# Fitting an antibody to a STAS-like domain

The target is a STAS-like domain-containing protein from Fusobacterium varium, possibly just one domain of the full protein.

Target sequence: MEIKINMKEFFKSEFLISSEKGEILFKRVNEEINKGNKIELDFSGVKSTITAFFFSAYAPLFRNYKKEEIKKVVKFKNLNIGSVQQIETVENISKKFYKGV

The binder is an antibody Fv with a heavy chain (HC) and a light chain (LC).

Starting design: VH: QVQLVQSGAEVKKPGSSVKVSCKASGGSFSGGLYSWVRQAPGQGLEWMGGINPKIGLRNYAQKFQGRVTITADESTSTAYMELSSLRSEDTAVYYCARNSGKVAGLEFWGQGTLVTVSS VL: DIQMTQSPSSLSASVGDRVTITCRASQSVYKNLNWYQQKPGKAPKLLIYAANKLQSGVPSRFSGSGSGTDFTLTISSLQPEDFATYYCQQIYFPPRTFGQGTKVEIK

Structure prediction before any mutation:
Amino acid sequence: MEIKINMKEFFKSEFLISSEKGEILFKRVNEEINKGNKIELDFSGVKSTITAFFFSAYAPLFRNYKKEEIKKVVKFKNLNIGSVQQIETVENISKKFYKGV
Amino acid sequence: QVQLVQSGAEVKKPGSSVKVSCKASGGSFSGGLYSWVRQAPGQGLEWMGGINPKIGLRNYAQKFQGRVTITADESTSTAYMELSSLRSEDTAVYYCARNSGKVAGLEFWGQGTLVTVSS
Amino acid sequence: DIQMTQSPSSLSASVGDRVTITCRASQSVYKNLNWYQQKPGKAPKLLIYAANKLQSGVPSRFSGSGSGTDFTLTISSLQPEDFATYYCQQIYFPPRTFGQGTKVEIK
Repeated sequence: MEIKINMKEFFKSEFLISSEKGEILFKRVNEEINKGNKIELDFSGVKSTITAFFFSAYAPLFRNYKKEEIKKVVKFKNLNIGSVQQIETVENISKKFYKGV
Repeated sequence: QVQLVQSGAEVKKPGSSVKVSCKASGGSFSGGLYSWVRQAPGQGLEWMGGINPKIGLRNYAQKFQGRVTITADESTSTAYMELSSLRSEDTAVYYCARNSGKVAGLEFWGQGTLVTVSS
Repeated sequence: DIQMTQSPSSLSASVGDRVTITCRASQSVYKNLNWYQQKPGKAPKLLIYAANKLQSGVPSRFSGSGSGTDFTLTISSLQPEDFATYYCQQIYFPPRTFGQGTKVEIK
């Protein structure tokens, strides 16, 4: 099954600029992974994100799963360029910080 | 309701490999996350690894150090677990189990496959 | 890895007794905790998921509570068919570890 979540609606905020929000998103994403679902995260209407948000929300998945496999399960949609760069930074840091499976 | 039927018991020598099958019927094969759980005689349950059969997302418990390979074949609705370099302490009942896709708990269990490793 | 420790390892009880089994995680698993019942020669059966949600078809005498690191399975009035081994399992992070089990025996 594929689950779709709009970030602005989920957080009731256009600003995803805290690690605490990242932790909340991780728990939701992790729940769907544990059910065997794919998840699409829609960033329409999000004005700002920071690297710490994605580090808390996304990076912990690389502790337990291969990067290439996670990218098939978790999809990001409608990202602005800053958010794309932040996700790429998190992916690079996670390779160094988490060894993967 | 999903039913999981496993392959029959096996007797193996140390150093060999075993491949246990788990066929799903009565529902969607790819509707959940499959887990392999073993239980040595008189012991508790030990999680070995799991697979999302639709995309191949996998994780293995570290203690099996690359000895375990978990795969799935959608065309036959069958999950597999292969354990290589068998030792006597690998003697156990091997279960496949999966969730329903709505609940993360292991709702459906196979009947178990006894693998005996002896000289 | 997240370690799961059950207490007690075994207990003896009479039909009608209230039975409490605990499970402790080495780090927070939030509500990502399942309980299973296993009878000799049988596969485990899911009782409780998400720490406190009763699986379909499971009698209401079974209940689960807790979050974070400390969890409890309660059988409010033990029945003859409840003599079994009970396992907790965390699913927050792989490996999705089980506790060592609690054997409930008839007194």

The site spans a target helix from Phe26 to Lys35, the loop after it, and a neighbouring stretch from Arg63 to Val73. Antibody residues always carry HC or LC here, and unmarked residues belong to the target. Numbering runs sequentially along each chain, not by an antibody scheme. All the structures and binding effects described are computed predictions, not measurements.

## The rim near Arg63 and Val73

The first mutant combines HC G31D/R58H/A104Q with LC F93W. At the start, HC Gly31 has no steady contact, HC Arg58 forms a salt bridge and backbone hydrogen bond with Glu69, HC Ala104 rests on Asn34, and LC Phe93 lies against Phe26 and Arg63. Computed binding goes down sharply. LC Trp93 reaches further, to Pro60 and Asn64, but HC His58 loses the bonds to Glu69. That loss, or crowding by HC Gln104, may be responsible.

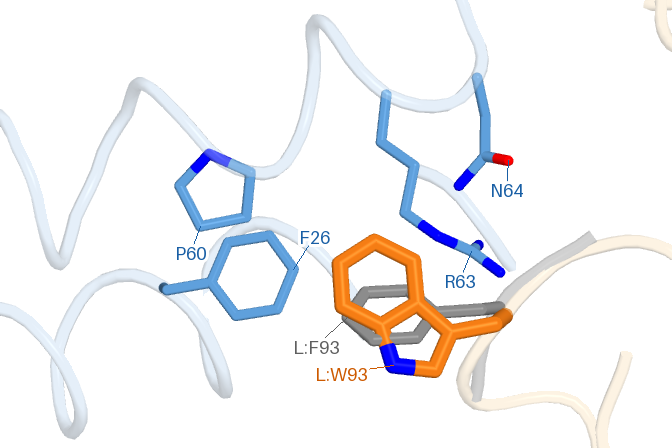
LC F93W beside Phe26, Pro60, Arg63 and Asn64, with the old side chain gray, the new one orange and target residues blue. Each close-up shows one of several predicted models, with close polar atoms joined by dashes; a bond that most other predictions lack is treated as absent in the text.

HC I55V trims a side chain that sits against Val73. The mutant ranks higher and becomes the running best. HC Val55 touches Lys38 and Lys72 as well as Val73, so the shorter branch may settle more easily among the lysines' hydrocarbon stems.

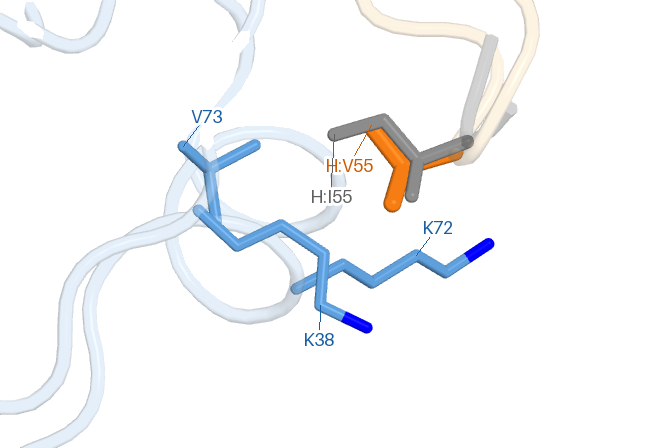
HC I55V with Lys38, Lys72 and Val73.

Next comes HC S100T/V103I with LC F93Y/P94L. HC Ser100 has no steady contact, HC Val103 grazes Lys35, LC Phe93 meets Phe26, and LC Pro94 lies against Asn64 with a backbone hydrogen bond. Predicted binding is improved, and all four replacements join HC I55V in the running best. LC Leu94 stays against Asn64 and LC Tyr92 picks up Lys27, while LC Tyr93 only brushes Arg63 and HC Arg58 loses its bonds to Glu69. The contacts do not clearly explain the gain or single out a replacement.

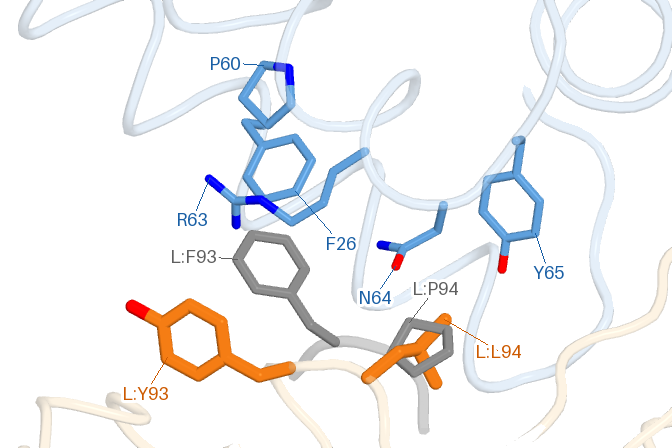
LC F93Y/P94L near Phe26, Arg63, Asn64 and Tyr65.

## Around Asn34 and Tyr65

In HC L33A/N52I with LC I91T/L94K, the old HC Leu33 covers Asn34 and Gly36, and HC Asn52 hydrogen-bonds to the Gly36 backbone. LC Ile91 bonds to Asn34 through its own backbone, and LC Leu94 touches Asn64. The modelled interface deteriorates badly, leaving no reliable binding position. Removing both nonpolar cover and a hydrogen bond at the helix end is a plausible cause.

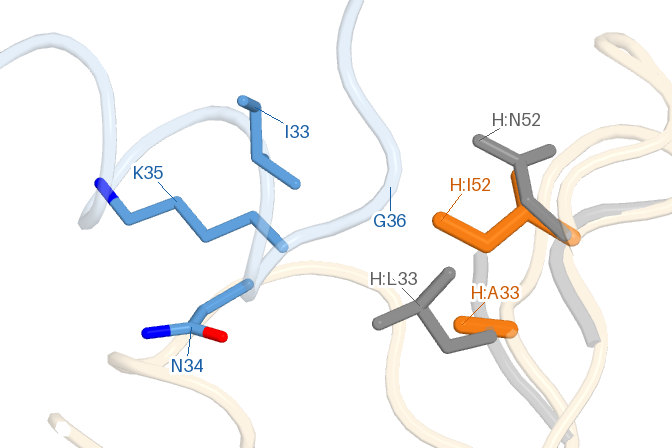
HC L33A/N52I laid onto the earlier design's pose, near Asn34 and Gly36.

HC V55D/R58I/A104Q with LC R96K alters HC Val55 against Lys72, HC Arg58 at the edge of Tyr65, HC Ala104 on Asn34, and LC Arg96, which hydrogen-bonds to Asn34's side chain and backbone. This ranks far lower, and the antibody cannot be placed with confidence. Lysine keeps arginine's charge but lacks its broad hydrogen-bonding head, one possible cost among several.

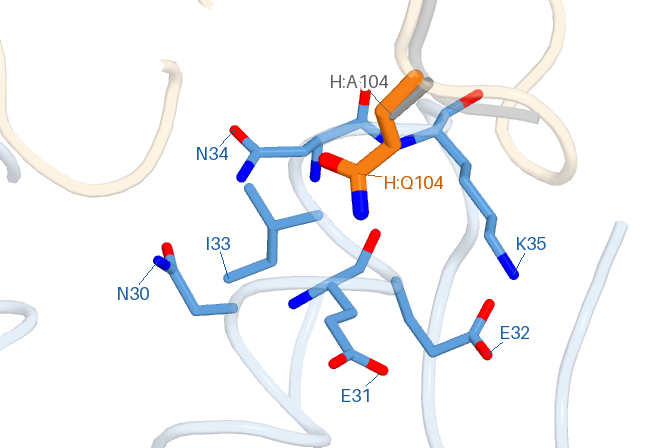
HC A104Q laid onto the earlier design's pose, near Glu31, Asn34 and Lys35.

HC L57S replaces the leucine lying against Tyr65 and Glu69. This change alone is predicted to diminish binding greatly, and no dependable pose emerges. Small, polar serine probably cannot supply the nonpolar surface that the tyrosine ring and glutamate stem lean on.

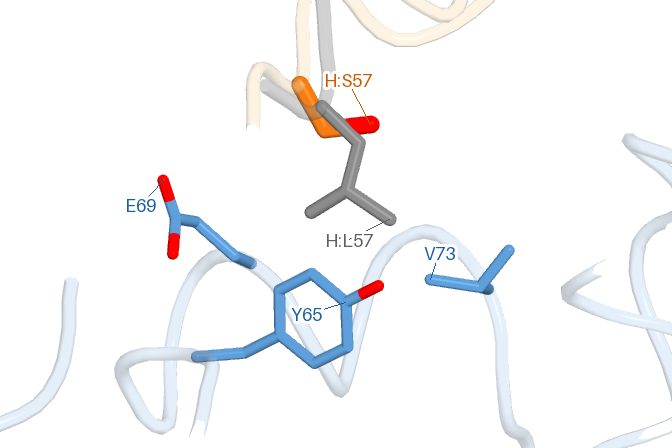
HC L57S laid onto the earlier design's pose, with Tyr65, Glu69 and Val73.

LC Y93N swaps out a ring that only skims Arg63. Computed binding goes down. LC Asn93 contacts Arg63 and hydrogen-bonds to Asn64, but LC Tyr92 loses Lys27. The ring may help position its loop, so a new hydrogen bond need not be a net gain.

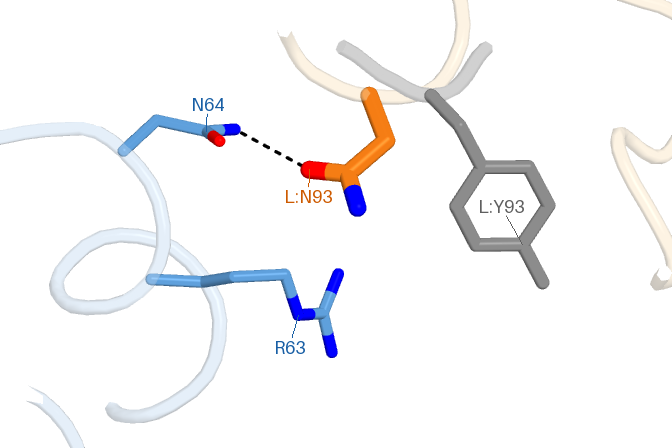
LC Y93N with Arg63 and Asn64.

HC L33A/N99G with LC L94H/R96W changes HC Leu33 and LC Arg96 at Asn34, LC Leu94 at Asn64, and HC Asn99, which lies against Lys35 and bonds to its backbone. Predicted binding is greatly reduced. LC His94 adds contacts with Arg63 and Tyr65, but HC Ala33 and HC Gly99 have no steady partners, and LC Trp96 touches Asn34 without hydrogen bonds. Gains at the rim apparently cannot repay losses at the helix end.

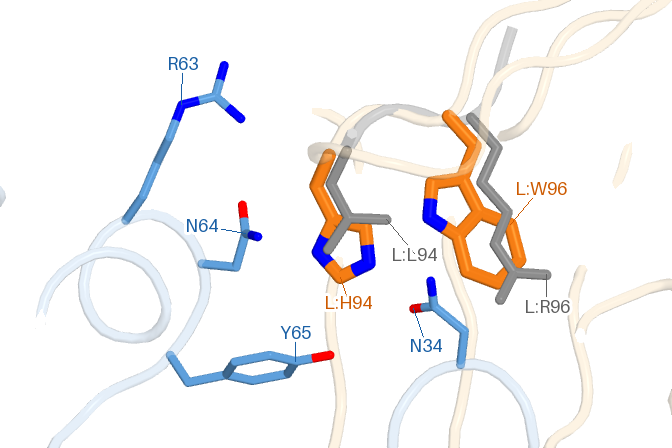
LC L94H/R96W with Asn34, Arg63, Asn64 and Tyr65.

HC L57V with LC Y92A/L94Y/R96K involves HC Leu57 on Tyr65 and Glu69, LC Tyr92 on Phe26 and Lys27, LC Leu94 on Asn64, and LC Arg96 on Asn34. The mutant ranks much lower. HC Val57 keeps its partners and LC Tyr94 bonds to Tyr65. However, LC Ala92 retains only a backbone bond to Asn30, and LC Lys96 misses the Asn34 backbone, so a weaker predicted hold on the helix may be the cause.

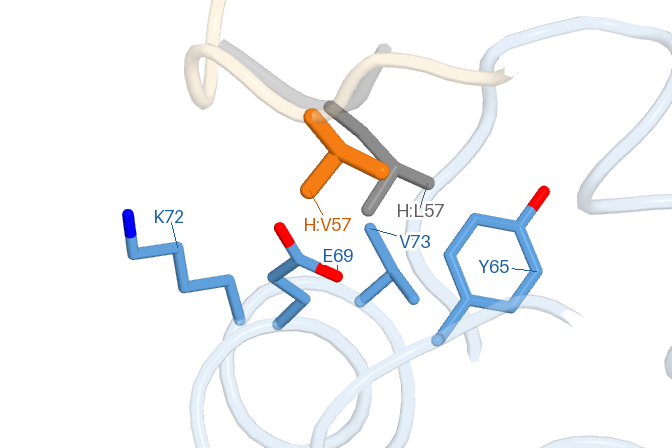
HC L57V with Tyr65, Glu69, Lys72 and Val73.

## The helix end and the Gly36 loop

HC K54I/N99G with LC I91T/R96W replaces HC Lys54, which leans on Lys38, plus HC Asn99 at Lys35 and both LC Ile91 and LC Arg96 at Asn34. Computed binding goes down steeply, with no trustworthy pose. The paired loss of the HC Asn99 and LC Arg96 side chains again suggests that their hydrogen bonds anchor the helix end.

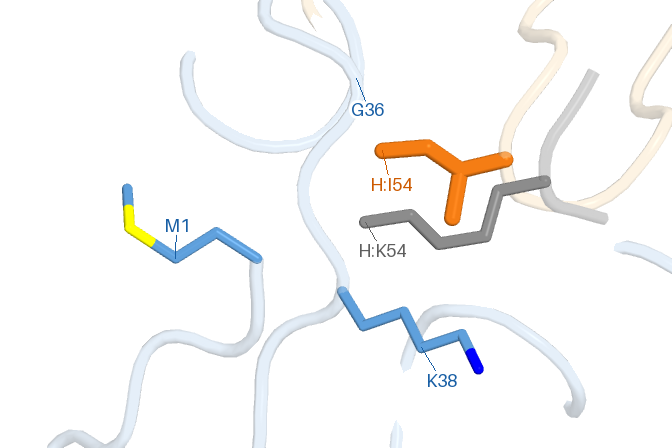
HC K54I near Met1, Gly36 and Lys38.

In HC N52V/G101P with LC Y92H/L94Y, the old HC Asn52 bonds to Gly36 and the HC Gly101 backbone bonds to Asn37. LC Tyr92 touches Phe26 and Lys27, and LC Leu94 touches Asn64. The modelled interface deteriorates severely, and its geometry becomes uncertain. Valine has no polar side chain and proline no backbone NH, so both could upset the pairing with the target loop.

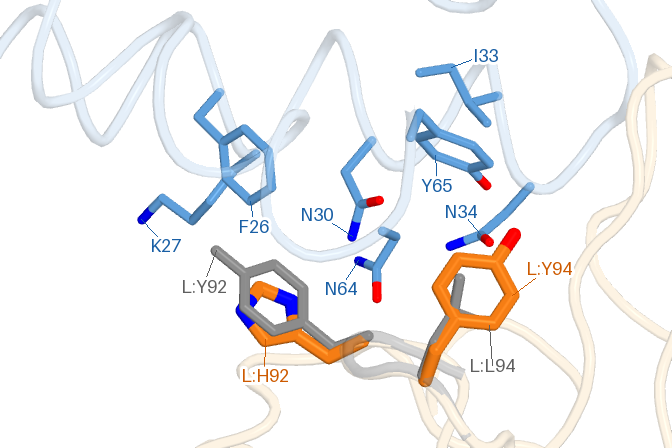
LC Y92H/L94Y laid onto the earlier design's pose, near Phe26, Lys27, Asn64 and Tyr65.

HC A104D puts an acid where a methyl group rests on Asn34. Predicted binding is reduced by a wide margin. HC Asp104 still touches Asn34 but forms no salt bridge with nearby Lys35. The spot is probably too snug for a larger side chain, especially one that must shed water from a charge.

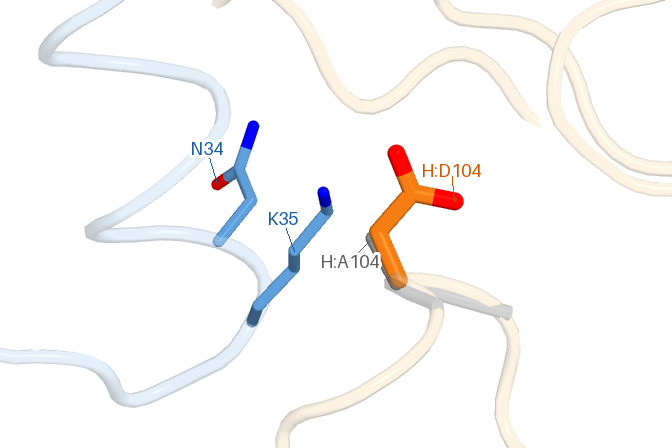
HC A104D with Asn34 and Lys35.

HC G32P/L33A/V55I/L57R changes HC Gly32, which grazes Lys35 and Gly36, along with HC Leu33 on Asn34 and Gly36, HC Val55 on Lys72, and HC Leu57 on Tyr65 and Glu69. It ranks far lower and finds no convincing pose. Losing both leucines probably removes important nonpolar contact, and proline may also distort the loop.

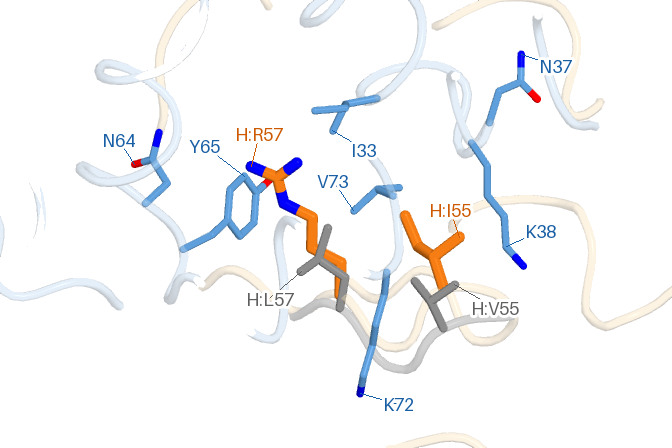
HC V55I/L57R laid onto the earlier design's pose, near Lys38, Tyr65, Lys72 and Val73.

## Along the helix and across to Lys72

With HC G32S/L33Q and LC Y30G/L94K, the residues replaced are HC Gly32 and HC Leu33 by Gly36, LC Tyr30 on Lys27, and LC Leu94 on Asn64. The set is predicted to diminish binding substantially. HC Gln33 gains a hydrogen bond to the Asn34 backbone, but LC Gly30 has no steady contact, and LC Tyr92 loses Lys27 and its bond to Asn30. Uncovering this end of the helix may outweigh the new bond.

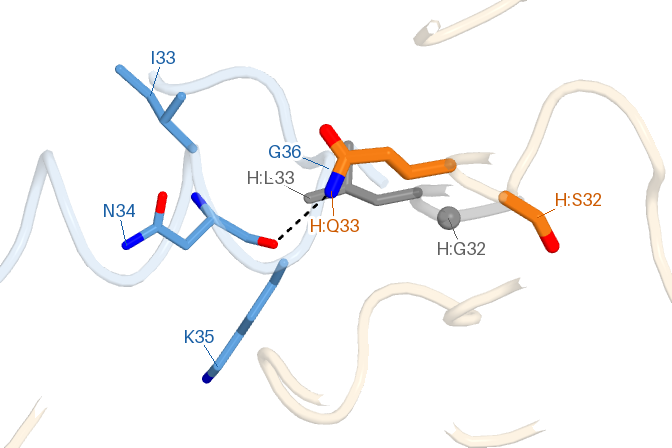
HC G32S/L33Q with Ile33, Asn34, Lys35 and Gly36.

HC N59L/G101E with LC Y30L/Y92W alters HC Asn59, hydrogen-bonded to Tyr65, HC Gly101 at Asn37, and the LC tyrosines flanking Lys27. Computed binding goes down. LC Leu30 keeps Lys27, LC Trp92 spreads onto Asn30, and HC Glu101 reaches Met1. Yet HC Leu59 cannot hydrogen-bond to Tyr65, and HC Leu33 loses Asn34 and Gly36, hinting that the extra bulk shifts the fit.

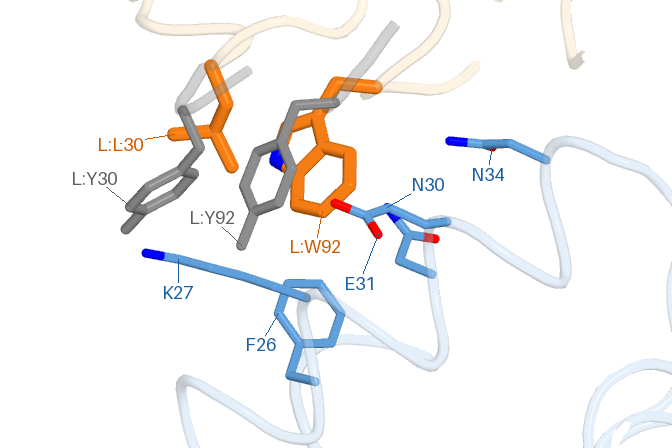
LC Y30L/Y92W with Phe26, Lys27, Asn30 and Asn34.

HC G32L/A104V with LC Y93R/R96S changes two light contacts, HC Gly32 by Gly36 and LC Tyr93 by Arg63, and two partners of Asn34, HC Ala104 and LC Arg96. Predicted binding is much reduced, and the pose is unresolved. Valine may crowd Asn34, while serine is probably too short to reach it.

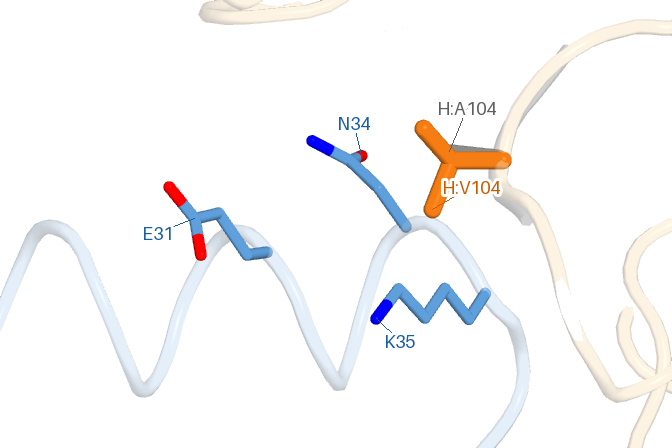
HC A104V laid onto the earlier design's pose, with Glu31, Asn34 and Lys35.

HC L57F with LC Y30F/L94Y/R96H puts new rings in place of HC Leu57 on Tyr65 and Glu69, LC Tyr30 on Lys27, LC Leu94 on Asn64, and LC Arg96 on Asn34. The modelled interface deteriorates markedly. HC Phe57 adds Val73 and LC Tyr94 adds Tyr65, but LC His96 hardly reaches Asn34, and HC Asn52 loses its bond to Gly36. Wider contact seems a poor substitute for those hydrogen bonds.

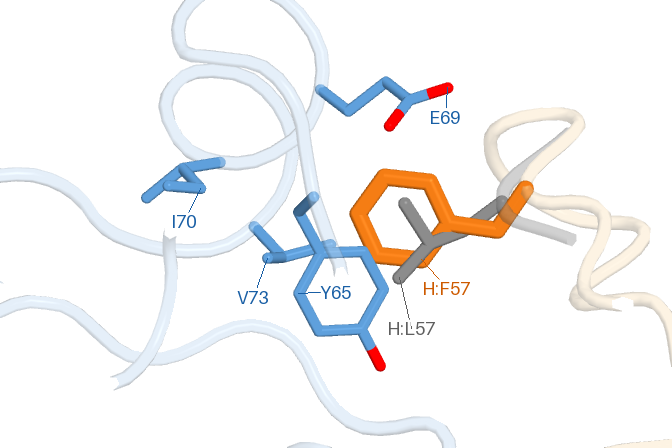
HC L57F with Tyr65, Glu69, Ile70 and Val73.

HC G32L/V55I/N99S with LC Y93F restores two starting residues, in place of HC Val55 on Lys72 and LC Tyr93 near Arg63, and also replaces HC Gly32 by Gly36 and HC Asn99 on Lys35. The mutant ranks lower. HC Ile55 makes a backbone bond to Lys72, but the other new residues lack steady contacts, and HC Leu33 and HC Ala104 both leave Asn34. A looser fit at the helix end is the likely cost.

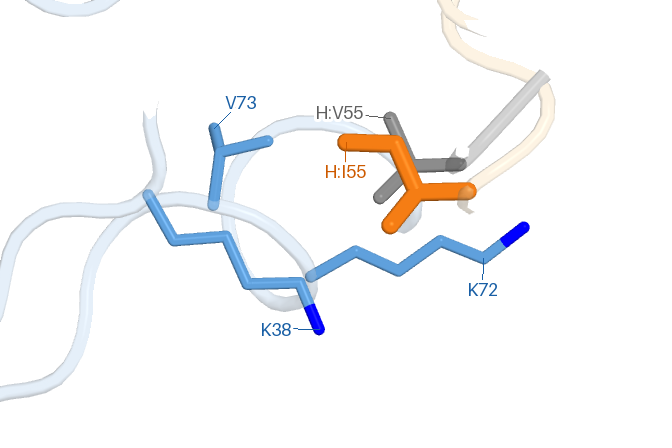
HC V55I with Lys38, Lys72 and Val73.

## What this target wants

The best design overall carries HC I55V/S100T/V103I and LC F93Y/P94L. It ranks higher than the start, and its interface is predicted with confidence.

Final design: VH: QVQLVQSGAEVKKPGSSVKVSCKASGGSFSGGLYSWVRQAPGQGLEWMGGINPKVGLRNYAQKFQGRVTITADESTSTAYMELSSLRSEDTAVYYCARNTGKIAGLEFWGQGTLVTVSS VL: DIQMTQSPSSLSASVGDRVTITCRASQSVYKNLNWYQQKPGKAPKLLIYAANKLQSGVPSRFSGSGSGTDFTLTISSLQPEDFATYYCQQIYYLPRTFGQGTKVEIK

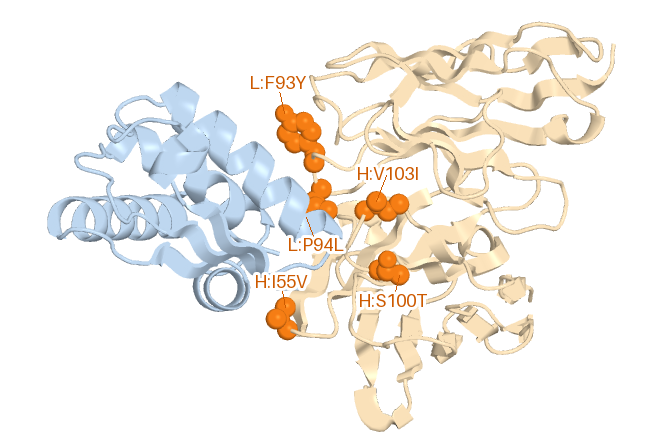
The final complex, with the target pale blue, the antibody pale orange and side chains that differ from the start as orange spheres.

The predictions favor a close, hydrogen-bonded fit around Asn34 through Asn37. LC Arg96 and the LC Ile91 backbone bond to Asn34, HC Asn99 and HC Asn52 bond to the target backbone, and HC Gly101 meets Asn37. HC Leu33 and a small HC Ala104 provide nonpolar cover. Of these, only HC Ala104 is tested alone, so the case for the others rests on combined replacements.

On the flanks, the predictions favor leucine at HC 57 against Tyr65 and Glu69, with HC Asn59 bonding alongside, and valine over isoleucine at HC 55. They also favor keeping the tyrosines at LC 30 and 92 beside Lys27, and tyrosine over asparagine at LC 93.

They argue against charge or bulk at HC 104, a small polar residue at HC 57, and giving up the hydrogen bonds at the helix end for more contact at the rim.